# Side-chain substitutions in a minibinder against a Pseudovibrio thioesterase domain

The target was a thioesterase domain-containing protein from Pseudovibrio exalbescens: MTFLPYEMEPNSNHQHCVVCSPTAPGSLALVFTAHPDGSVTTDFFPDEAVQGYTGQVHGGIIASLLDAAMTHVLFQRGVEAVTAELKVRYVKPVQLKNSLRVAAWEPETSRRIFELYGEIRQAGKVVAWAEGKFMKRPAARP

The starting design was a 63-residue minibinder: EKDYVKFKFGDSIYTLTIGPNGRPLVYRKAKDEPIPYPVPVESLSPELRKAVYENLAKWLAQQ

The target site comprised strand residues Trp105, Tyr117, Gly118, Glu119, Trp129 and Ala130, and loop residues Phe3, Pro36, Asp37, Glu106 to Thr109 and Arg111. Every structure and binding outcome described here was computed, not measured. Each variant was compared with its parent, the best design up to that point. Mutated residues always belong to the binder, and their contact partners to the target.

## 1. T17Q

Thr17, in the binder's second strand, only grazed target Pro107. According to the structural model, T17Q increased binding, and it was carried forward. Gln17 hydrogen-bonded to the backbone of Glu106 and Pro107, suggesting that the longer polar side chain reached groups that threonine could not.

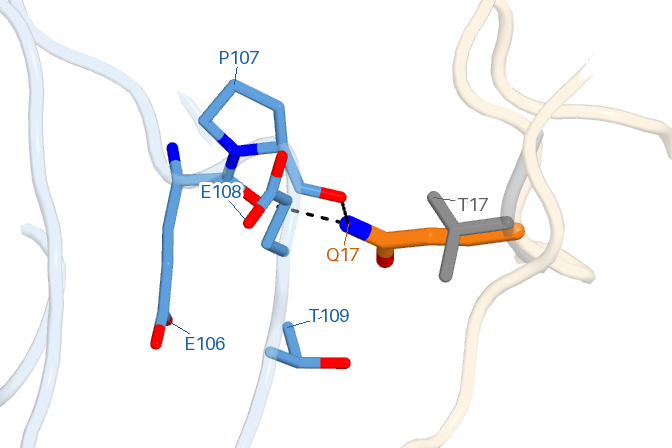
T17Q beside target Glu106 to Thr109, with the old side chain gray, the new one orange and target residues blue. These views use one predicted model apiece and draw its polar contacts as dashes; the text goes by what most predictions agree on, which may be fewer bonds.

## 2. L25I+P36V

Leu25, in the third strand, rested against target Asp37. The binder's loop residue Pro36 touched Pro107 and Tyr117, and its backbone hydrogen-bonded to Trp105. These mutations presumably made the binder far inferior to its parent. No reliable binding arrangement emerged. Losing proline's rigidity may have loosened the loop, although L25I could also have contributed.

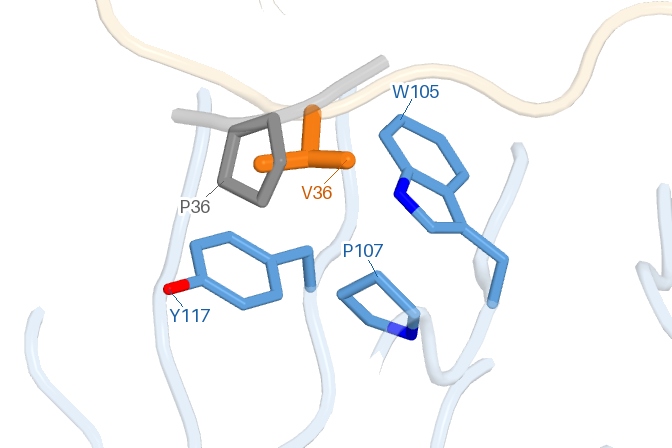
P36V with target Trp105, Pro107 and Tyr117.

## 3. E1A+Y4W+P34I

All three positions lay in loops: Glu1 brushed target Thr109 to Arg111, Tyr4 lay against Glu108, and Pro34 against Trp129. The predicted interaction lost much of its strength, and the binder could not be placed with confidence. Tryptophan's bulk or the loss of proline might have been responsible, but neither was tested alone.

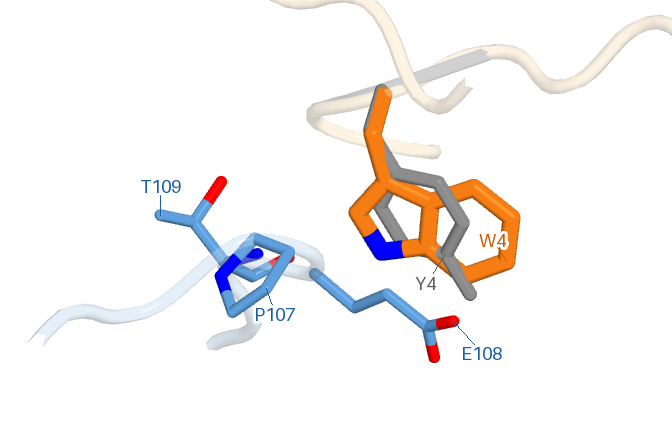
Y4W near target Pro107, Glu108 and Thr109, with the variant laid onto the earlier design's pose.

## 4. E1K+P34I

This variant reversed the charge of the peripheral Glu1 and again replaced the proline touching target Trp129. In the model, binding decreased sharply, leaving no dependable complex. P34I was shared with the previous variant and was the likelier cause, since proline rings stack well on aromatic faces, but position 1 changed both times.

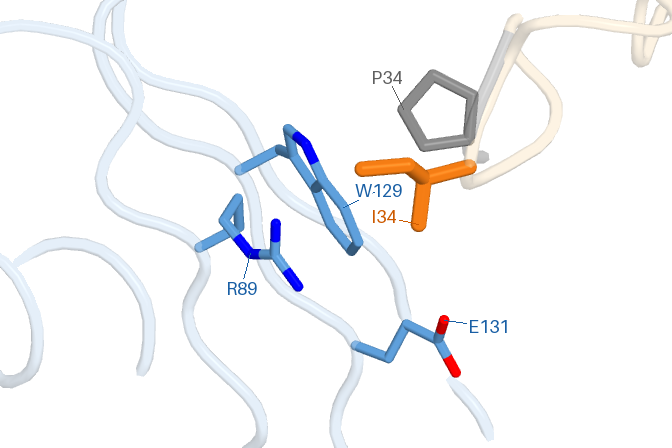
P34I near target Arg89, Trp129 and Glu131, with the variant laid onto the earlier design's pose.

## 5. Y27F

Tyr27, in the third strand, packed against target Trp105 and Pro107. Y27F left the binder's expected affinity on par with the parent's and was not retained. Phe27 kept both contacts, and binder Arg23 newly touched Phe3. The ring apparently sufficed without its hydroxyl.

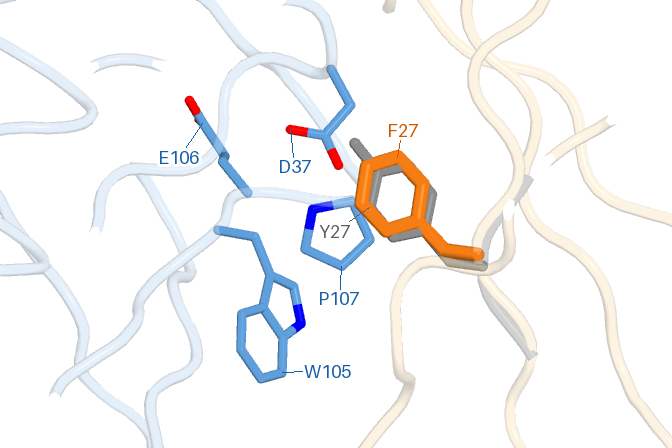
Y27F with target Asp37, Trp105, Glu106 and Pro107.

## 6. E1Q+K6H+P38R

Glu1 made only glancing contact, Lys6 in the first strand formed a salt bridge with target Glu108, and loop residue Pro38 lay against Trp105. The modelled interaction weakened greatly, with no credible binding geometry. Histidine, shorter and mostly neutral, would replace lysine poorly, and arginine might have disturbed the proline-rich loop; these effects could not be separated.

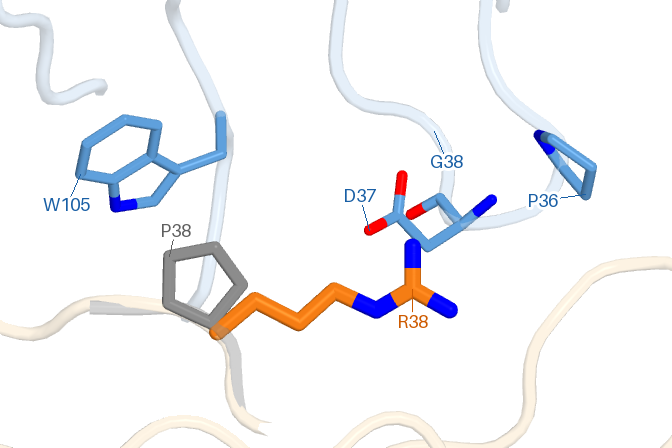
P38R near target Pro36, Asp37, Gly38 and Trp105, with the variant laid onto the earlier design's pose.

## 7. E1R+L25V+Y27F

Here Glu1 lay at the site's edge, Leu25 on target Asp37, and Tyr27 on Trp105 and Pro107. The model indicated increased binding, and this variant became the parent. Val25 and Phe27 preserved those contacts, Arg1 skimmed Arg111, and binder Tyr4 gained a hydrogen bond to Glu108. That bond may have helped. Because Y27F alone had changed little, the gain probably involved the other mutations or their combination.

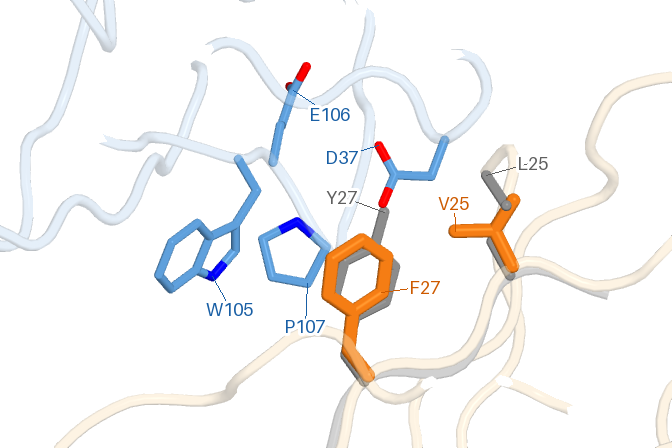
Y27F and L25V with target Asp37, Trp105, Glu106 and Pro107.

## 8. D3E+N21I+I35V

Among these loop residues, Asp3 grazed target Thr109, Asn21 touched Phe3, and Ile35 packed against Tyr117 and Trp129. The variant was presumably a far poorer binder than its parent. Yet Glu3 gained a backbone hydrogen bond to Thr109 and a salt bridge with Arg111, Ile21 reached both Phe3 and target Pro36, and Val35 kept its partners. The contacts did not explain the decline.

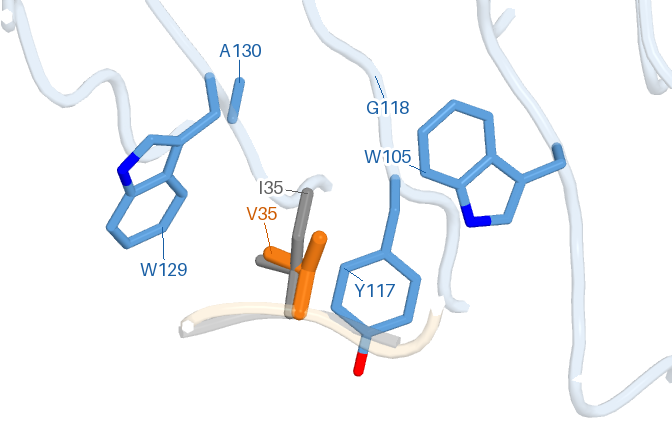
I35V with target Trp105, Tyr117, Gly118, Trp129 and Ala130.

## 9. K8R

Lys8, in the first strand, had no persistent target contact. The computed interaction kept about the same strength, and the parent stood. Arg8 likewise made no steady contact, as might be expected of a conservative exchange outside the interface.

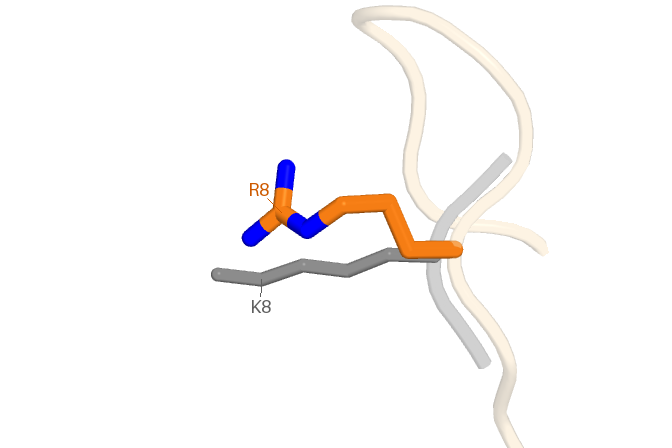
K8R, with no target residue close enough to be drawn.

## 10. N21A

Loop residue Asn21 rested against target Phe3. According to the model, N21A left binding essentially unaffected, and it was not adopted. Ala21 scarcely reached Phe3, so the asparagine's contact seemed to contribute little.

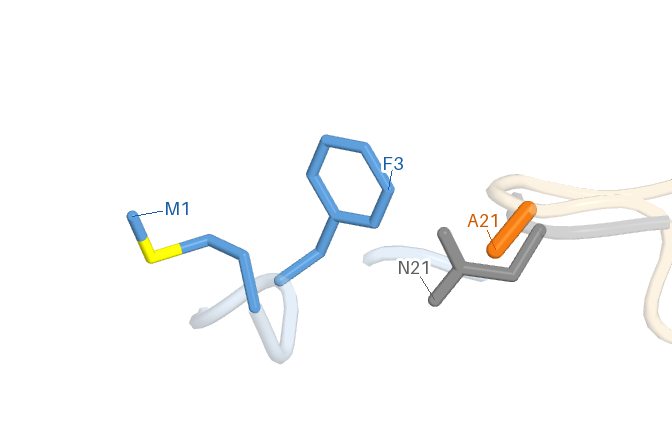
N21A with target Met1 and Phe3.

## 11. I35V

Ile35, lying against target Tyr117 and Trp129, was now shortened on its own. I35V presumably made the binder far inferior to the parent. Val35 still touched both rings, but with one carbon fewer it probably filled the space less snugly. This mutation alone could have accounted for the outcome of variant 8.

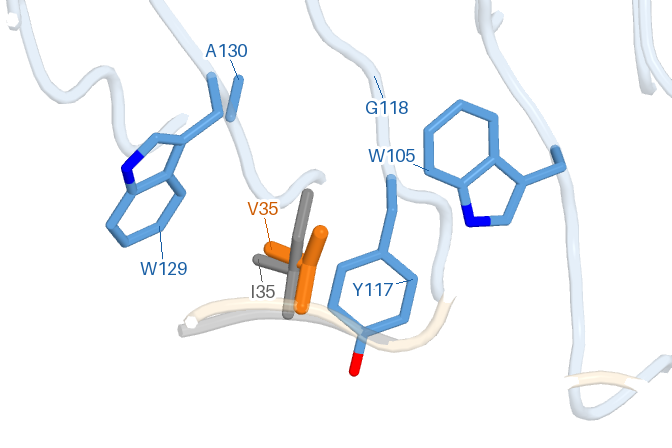
I35V with target Trp105, Tyr117, Gly118, Trp129 and Ala130.

## 12. V5T+N21A

Val5, in the first strand, had no steady target contact, while Asn21 touched Phe3. The predicted interaction gained strength, and both mutations were carried forward. Thr5 remained off the interface and Ala21 only brushed Phe3. As N21A alone had been neutral, V5T or the pairing was implicated, though the contacts offered no reason.

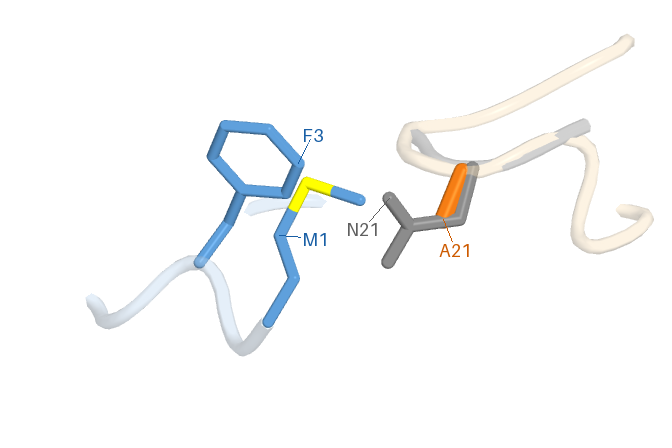
N21A with target Met1 and Phe3.

## 13. Y4F+I35L+Y37H

Tyr4 hydrogen-bonded to target Glu108, Ile35 lay against Tyr117 and Trp129, and loop residue Tyr37 against Trp105 and Glu119. In the model, these mutations decreased binding. All three replacements kept their packing partners and His37 hydrogen-bonded to Glu119, but Phe4 lost the bond to Glu108, and binder Arg1 approached the like-charged Arg111. The missing hydroxyl, leucine's different branching or charge repulsion could each have contributed.

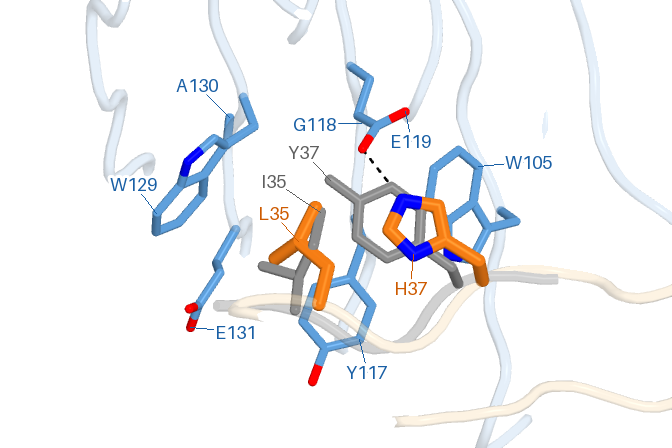
I35L and Y37H with target Trp105, Tyr117 to Glu119 and Trp129 to Glu131.

## 14. D3K+V25L+I35G

Asp3 lay loosely by target Thr109, Val25 on Asp37, and Ile35 on Tyr117 and Trp129. The variant was expected to bind far less well than its parent, and no convincing complex was obtained. Leucine had been accommodated at position 25 earlier, so the likeliest cause was glycine, which removed the side chain at position 35 altogether; D3K could not be excluded.

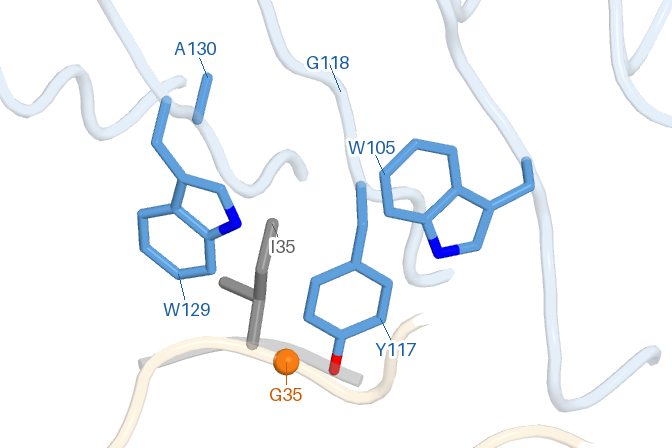
I35G with target Trp105, Tyr117, Gly118, Trp129 and Ala130.

## 15. D3Y+K6Q

Asp3 made slight contact with target Thr109, and Lys6 was salt-bridged to Glu108. The modelled interaction lost a great deal of strength, and the binder's position became uncertain. Neutral glutamine could not maintain the salt bridge, echoing variant 6, although the bulky Tyr3 may have shared responsibility.

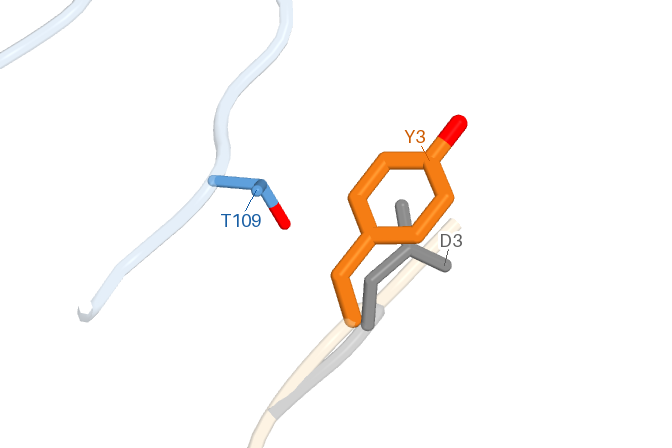
D3Y near target Thr109, with the variant laid onto the earlier design's pose.

## 16. Q17M

Gln17 hydrogen-bonded to the backbone of target Glu106 and Pro107. According to the model, Q17M greatly decreased binding. Met17 merely packed against Pro107, while binder Pro20 shifted from Phe3 to Asp37 and Gly38. Methionine has similar reach but no amide, so position 17 apparently required both length and hydrogen bonding.

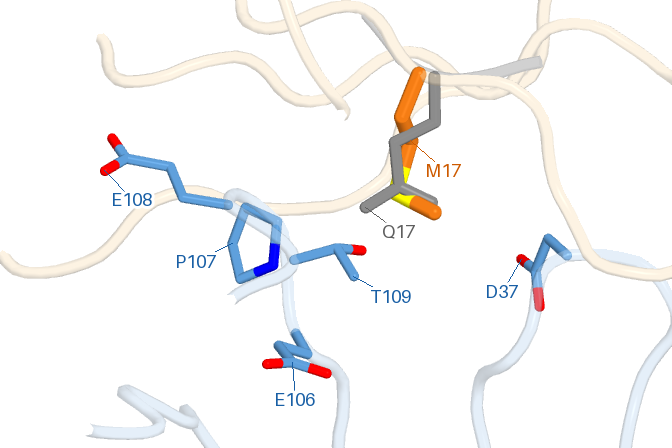
Q17M with target Asp37 and Glu106 to Thr109.

## The final design and the target's preferences

The best design was variant 12, which carried E1R+V5T+T17Q+N21A+L25V+Y27F: RKDYTKFKFGDSIYTLQIGPAGRPVVFRKAKDEPIPYPVPVESLSPELRKAVYENLAKWLAQQ

Its interface was predicted with confidence, and its computed binding was far better than that of the starting design.

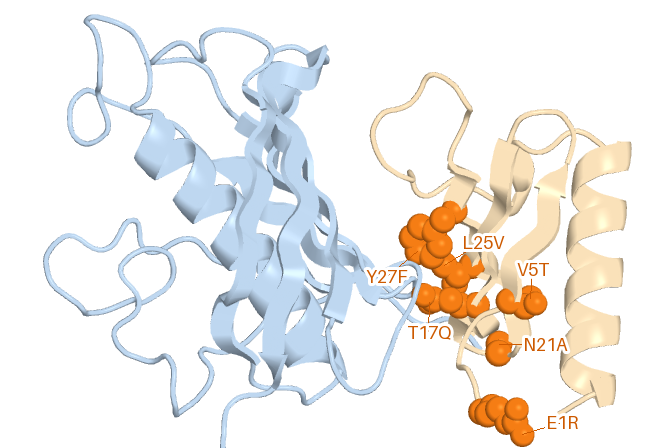
The final complex, with the target pale blue, the binder pale orange and side chains differing from the start as orange spheres.

The predictions favored two features most clearly: glutamine at binder position 17, hydrogen-bonding to the backbone of target Glu106 and Pro107, and isoleucine at position 35, against Tyr117 and Trp129. Around these, the binder's Pro34 to Pro38 loop covered the target's aromatic residues, and either phenylalanine or tyrosine at position 27 suited Trp105 and Pro107. Target Glu108 appeared to prefer a hydroxyl at binder position 4 and a positive charge at position 6, although this evidence came only from combined mutations.

Binder positions 8 and 21 tolerated arginine and alanine, respectively. The predictions argued against shortening Ile35 or replacing Gln17 with a nonpolar residue and, less certainly, against neutralizing Lys6 or removing Pro34, Pro36 or Pro38 from the binder.